The binder covered a largely helical surface of a MerR family DNA-binding transcriptional regulator from unclassified Elusimicrobiota. Two tryptophans lay in this patch, with arginines and short loops around them.

Target sequence: MGRLYRPVKRTTATPVYTIGAASRLTGIPIWTLRWIERHGLLRPSRTQGRQRLYTDVDLTRLRDVRGLMEQKVNLAGIRVILRLRD

Starting minibinder, 70 residues: SAEETMSELVLEMWKLSVKIGKLSKADARAIAKKVRKMALKKGYDPKLVEKAVGEGLELMLEGIEEEAAQ

Nothing was tested at the bench; all structures and effects on binding were a model's predictions.

Binder helices 1 and 3 formed the interface. From helix 1, V10 touched target W31 and W35, while W14 lay among target I28, P29, W31, T32, R66 and M69. From helix 3, L59 met both target tryptophans, and several glutamates paired with target R34, R38 and R52. Each mutant carried swaps in the binder and was compared with the parent, the best design up to that point.

E58D/L59I ranked worse than the starting design. The shorter D58 no longer reached target R38 for a salt bridge, and I59 kept target W31, W35 and R38 but lost R34. Both swaps preserved chemical class while altering reach or shape, and either could have been responsible.

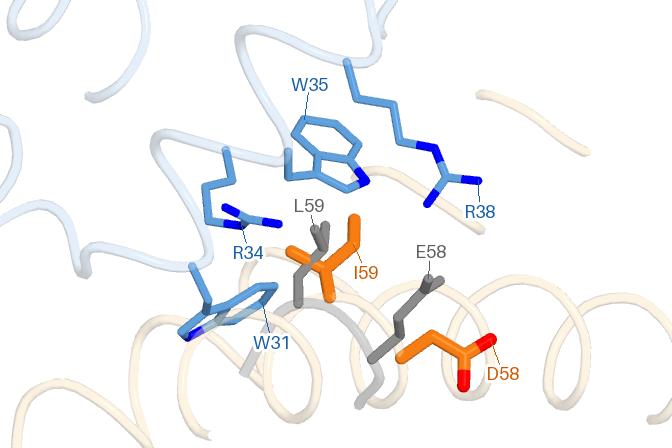
E58D/L59I beside target W31, R34, W35 and R38, with old side chains gray, new ones orange and target residues blue. The close-ups each come from a single predicted structure, whose polar contacts are dashed; the description keeps to bonds found in a majority of the models.

For E67Q/Q70M the predicted effect was neutral, and the parent stayed. Binder position 67 gave up its contact with target I30, while position 70 had no stable partner before or after. Binder L11 picked up target E70, so small changes may have offset each other.

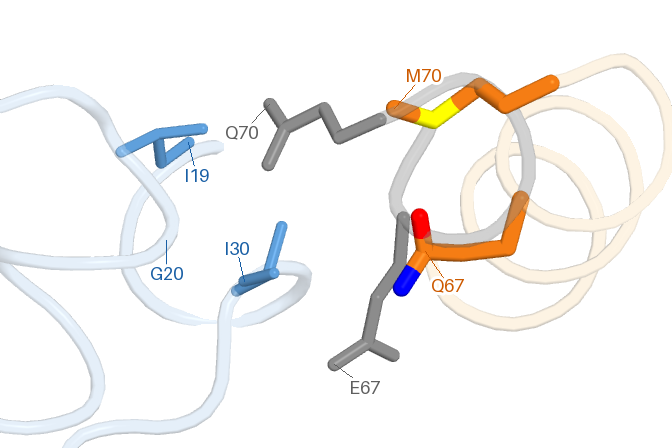
E67Q/Q70M with target I19, G20 and I30.

L59F ranked better and became the parent. Phenylalanine kept leucine's neighbours, target W31, R34, W35 and R38, and added a backbone hydrogen bond to R34. An aromatic ring plausibly suited these flat tryptophan and arginine groups, enough to outweigh the lost salt bridge between binder E58 and target R38.

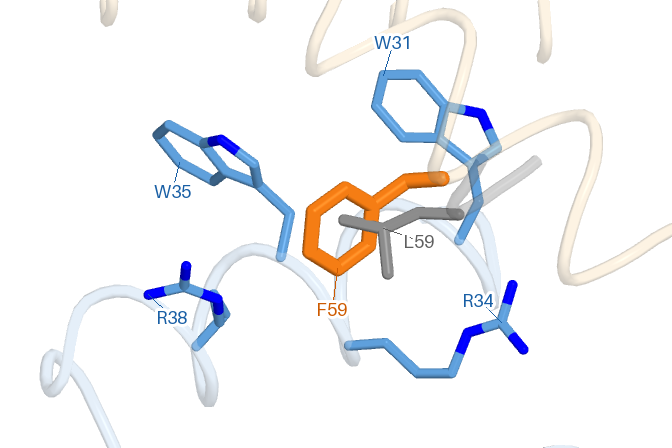
L59F among target W31, R34, W35 and R38.

E8T/F59W/M60A had a strongly negative predicted effect. In the parent, F59 and M60 both rested against target W31, and E8 only grazed target K72. The mutant could not be placed reliably on the target. Enlarging one side chain while trimming its neighbour may have spoiled the fit around target W31.

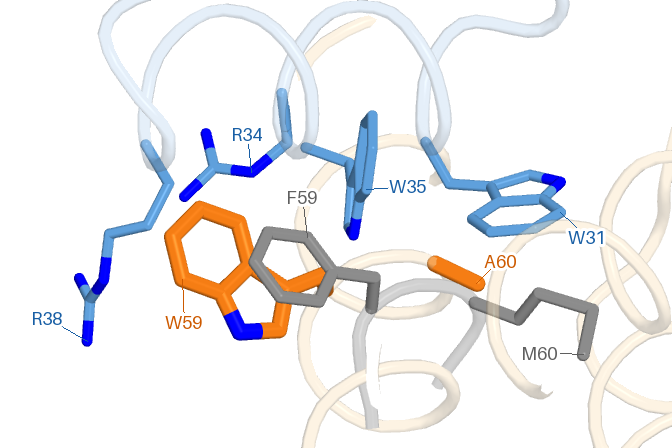
F59W/M60A with target W31, R34, W35 and R38.

L11I/G56I/F59L ranked better, and all three swaps were carried forward. I56 set a hydrophobic side chain against target W31, which glycine had hardly reached. I11 met target K72 instead of M69 and E70, and the restored L59 touched only target W35 and R38. Binder S7 also gained a hydrogen bond to the backbone of target L75. Filling space beside target W31 was an appealing explanation, but G56I was never tried alone.

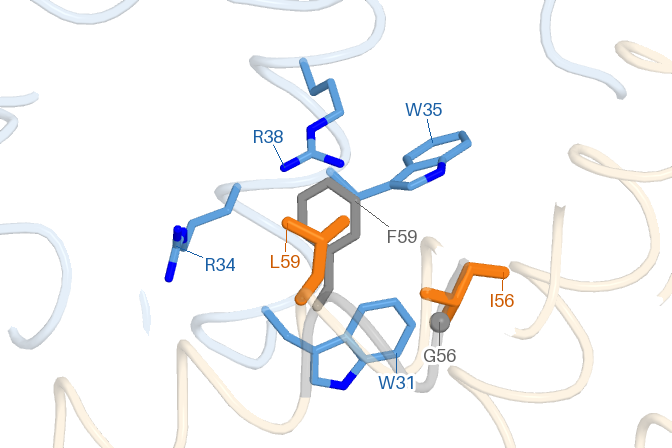
G56I/F59L with target W31, R34, W35 and R38.

S7L/V10F/E12M ranked far worse. With no dependable model of the complex, only the old contacts offered clues. Leucine lacked the hydroxyl that S7 could offer the backbone of target L75, and phenylalanine may have been too large for the place V10 held against target W31 and W35. Binder E12 had been peripheral.

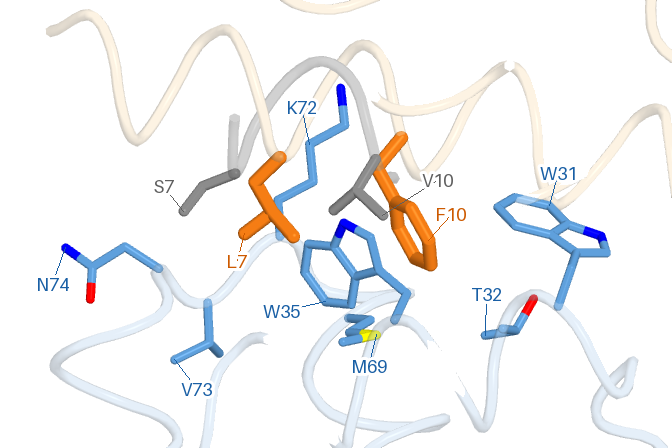
S7L/V10F near target W31, W35 and N74.

The predicted effect of I11V/L23H/L59A was strongly negative, and the binder's position became uncertain. I11 had leaned on target K72 and L59 on target W35 and R38, so shortening both probably withdrew nonpolar surface from each interface helix. Binder L23, in a loop, had merely brushed target W31.

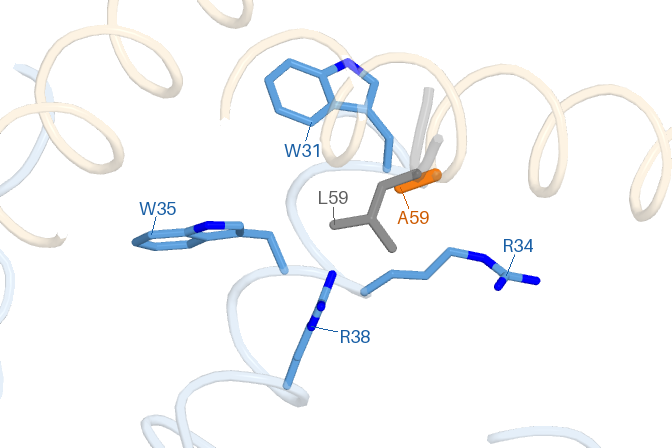
L59A beside target W31, R34, W35 and R38.

E62P ranked far below the parent and gave no trustworthy complex. E62 had lain along target R34 and formed a salt bridge with it. Proline removed the charge and, having no backbone amide hydrogen, probably disturbed helix 3 as well. These two costs could not be separated.

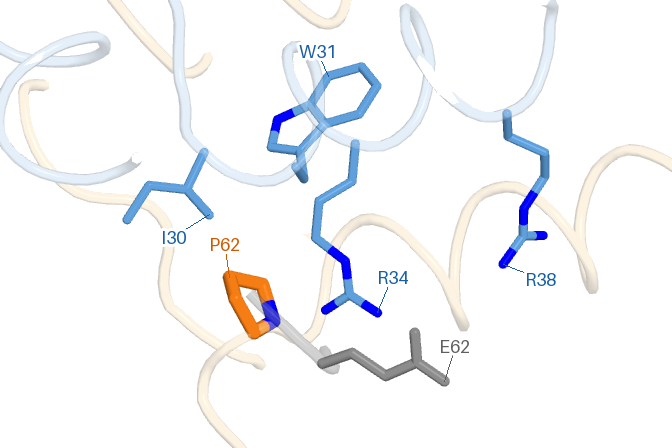
E62P laid onto the parent's pose, with target I30, W31, R34 and R38.

E55N/I64V had a positive predicted effect, making this mutant the parent. N55 surrendered a salt bridge with target R38 and a hydrogen bond to target H39, and binder position 64 had no lasting target contact in either form. Elsewhere, binder L59 gained target R34, while E66 gained target I30 and a salt bridge with target R52. Helix 3 may have settled more favorably, through either swap or both.

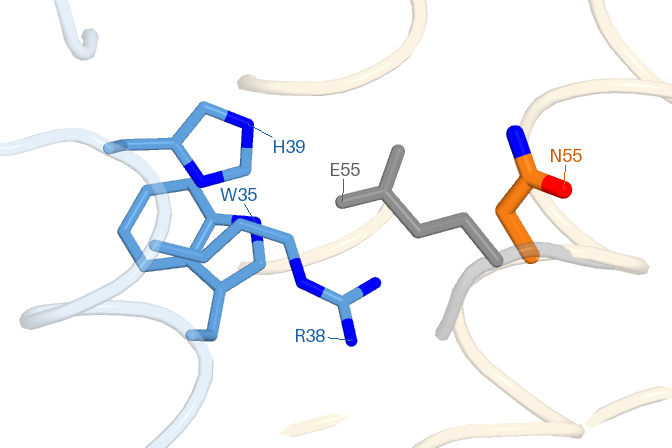
E55N near target W35, R38 and H39.

W14H/K15H/S17W ranked far worse, leaving the binding mode unresolved. W14 had spanned target P29, W31, T32, R66, M69 and E70, a surface histidine was probably too small to cover. S17 had hydrogen-bonded to target W31, where a bulky ring may not have fitted. Any relief of the repulsion between binder K15 and target K72 did not compensate.

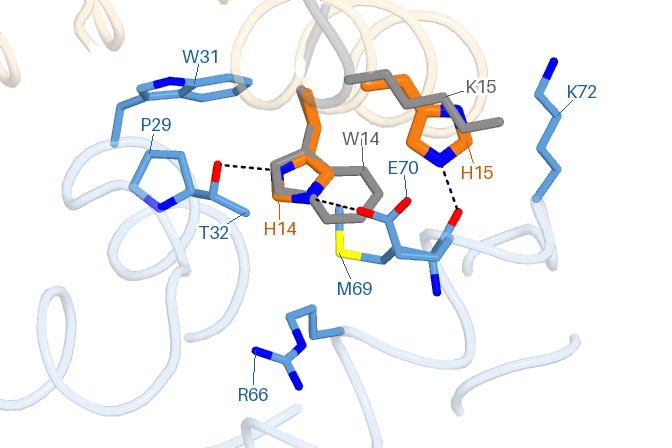
W14H/K15H with target P29, W31, M69, E70 and K72.

I11Y, a single swap, ranked worse. Tyrosine kept the contact with target K72 and added target M69, and binder K15 moved clear of the like charge on target K72. These seemingly helpful changes did not explain the result, a reminder that extra contact need not improve a design.

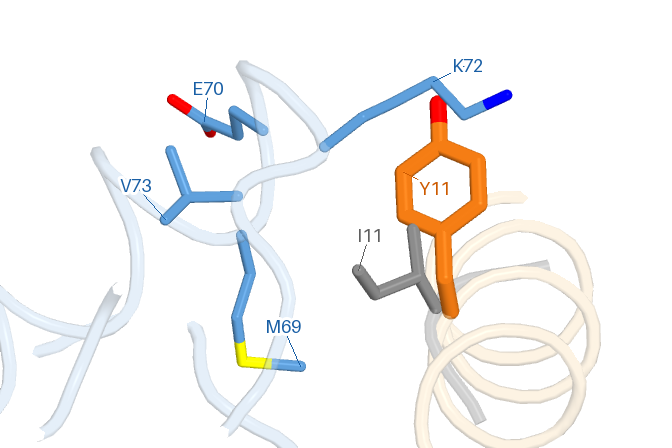
I11Y beside target M69, E70, K72 and V73.

With V10I the predicted effect was strongly negative. Isoleucine still touched target W31 and W35, but binder M6 lost target W35 and H39, and binder E3 lost target L75. One additional carbon in a snug site may have levered the start of helix 1 away.

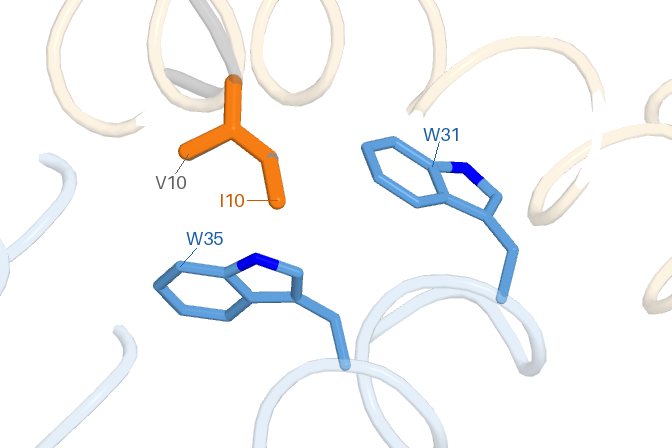
V10I against target W31 and W35.

M6Q/W14Y/G63A ranked far worse. Q6 traded packing against target W35 and H39 for a hydrogen bond to W35. Y14 lost target R66 and hydrogen-bonded to target E70, while A63 pressed on target I30 and W31. Binder Q70 also let go of target G20. The new polar bonds may have been poor substitutes for broad nonpolar contact, though no swap could be singled out.

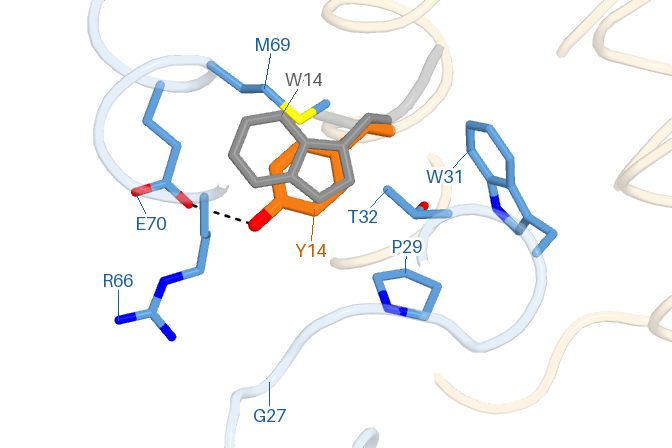
W14Y among target P29, W31, T32, R66, M69 and E70.

The predicted effect of E66Y/Q70S was negative. Y66 stayed against target I19 and I30 but, being uncharged, forfeited the salt bridges to target R34 and R52. The shorter S70 lost the hydrogen bond to the backbone of target G20. Packing alone apparently could not replace these polar links.

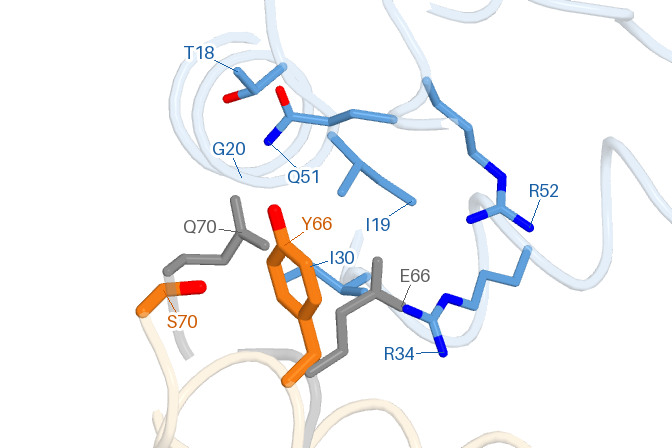
E66Y/Q70S with target I19, G20, I30, R34 and R52.

M13F/K15S ranked much worse than the parent. F13 made fuller contact with target W31, and S15 removed a positive charge from beside target K72. The only contact lost was between binder S7 and target N74, which hardly accounted for so large a drop.

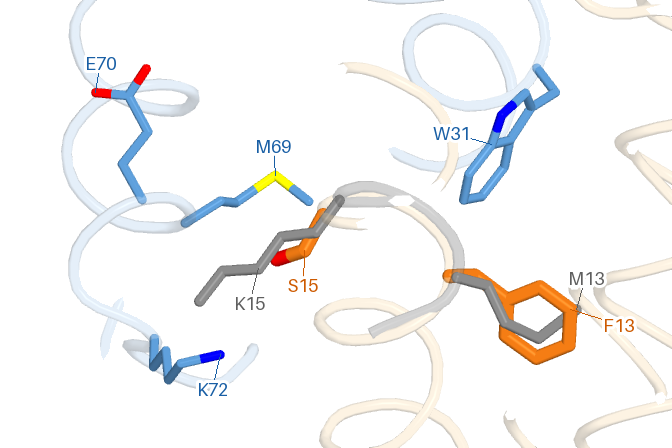
M13F/K15S near target W31, M69, E70 and K72.

For I11M/E67I the predicted effect was sharply negative, and no reliable placement emerged. I11 had contacted target K72, and E67 target I30. Isoleucine might have seemed a natural partner for target I30, but without new contacts to inspect, the cause remained open.

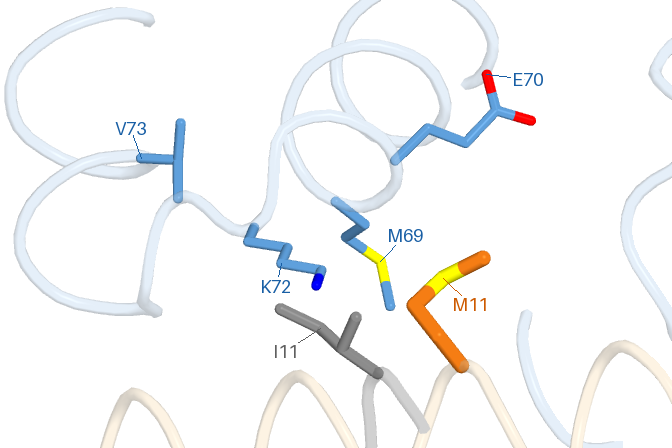
I11M beside target M69, E70, K72 and V73.

E3Y/M6V/I11Q ranked far worse. Y3 lost target L75 and the salt bridge to target R79, V6 fell short of target W35 and H39, and Q11 only skimmed target M69, K72 and V73. The hydrogen bond from binder S7 to target L75 vanished too, suggesting that this whole end of helix 1 had loosened.

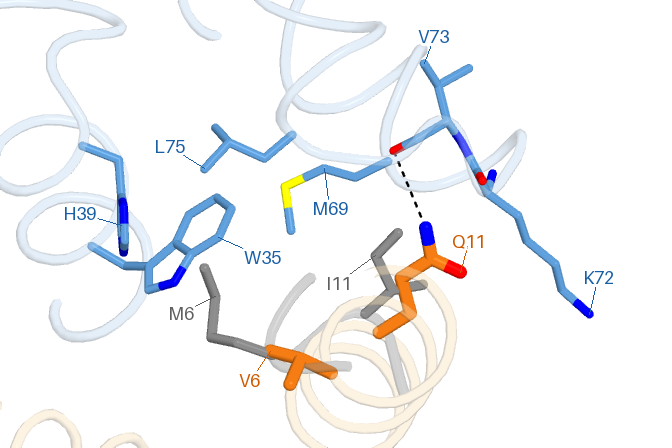
M6V/I11Q with target W35, H39, M69, K72 and V73.

Q70H ranked worse. Glutamine had hydrogen-bonded to the backbone of target G20, whereas histidine found no stable partner. Binder E66 also lost target I30 and R52, and binder L59 lost target R34. In this parent, unlike the starting design, the terminal glutamine seemed to help hold the end of helix 3 in place.

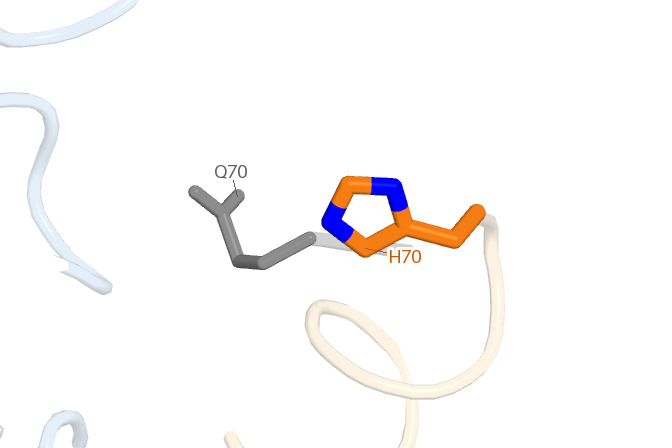
Q70H, with the parent binder laid onto the mutant's pose and no target residue near enough to draw.

The best design overall was therefore the E55N/I64V mutant, which differed from the start by L11I/E55N/G56I/I64V, position 59 having returned to leucine. It ranked far better than the starting design, and its interface was predicted with confidence.

Final sequence: SAEETMSELVIEMWKLSVKIGKLSKADARAIAKKVRKMALKKGYDPKLVEKAVGNILELMLEGVEEEAAQ

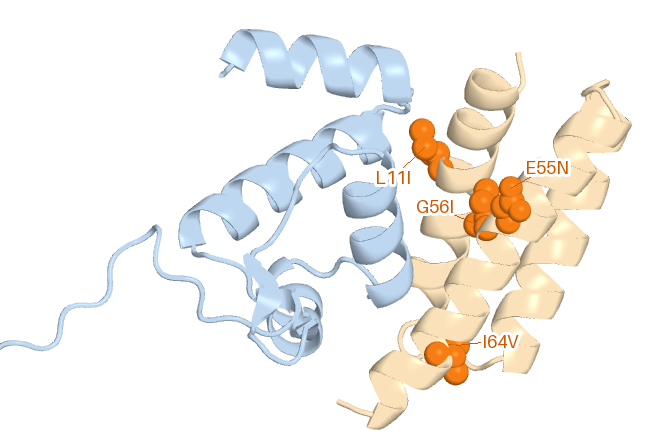
The whole final complex, with the target pale blue, the binder pale orange and the L11I/E55N/G56I/I64V side chains as orange spheres.

The predictions favored a binder that enclosed target W31 and W35 in closely fitted nonpolar side chains: M6, V10 and a broad W14 from helix 1, and I56, L59 and M60 from helix 3. Phenylalanine also suited binder position 59 in the starting background, and isoleucine was preferred over tyrosine at 11. Around this core, the favored design offered glutamates to target arginines, with binder E3 meeting R79, E62 meeting R34, and E66 meeting R34 and R52, whereas salt bridges to target R38 appeared dispensable. Polar binder residues S7, S17 and Q70 supplied hydrogen bonds to target L75, W31 and G20, respectively.

The clearest things to avoid, each seen in a single swap, were extra bulk at binder position 10, tyrosine at 11, proline at 62 and histidine at 70. Combined swaps argued more tentatively against shrinking binder M6, W14, L59 or M60, enlarging the interface serines, or removing the charge at 3 or 66. On this surface, the predictions appeared to reward exact fit more than added contact.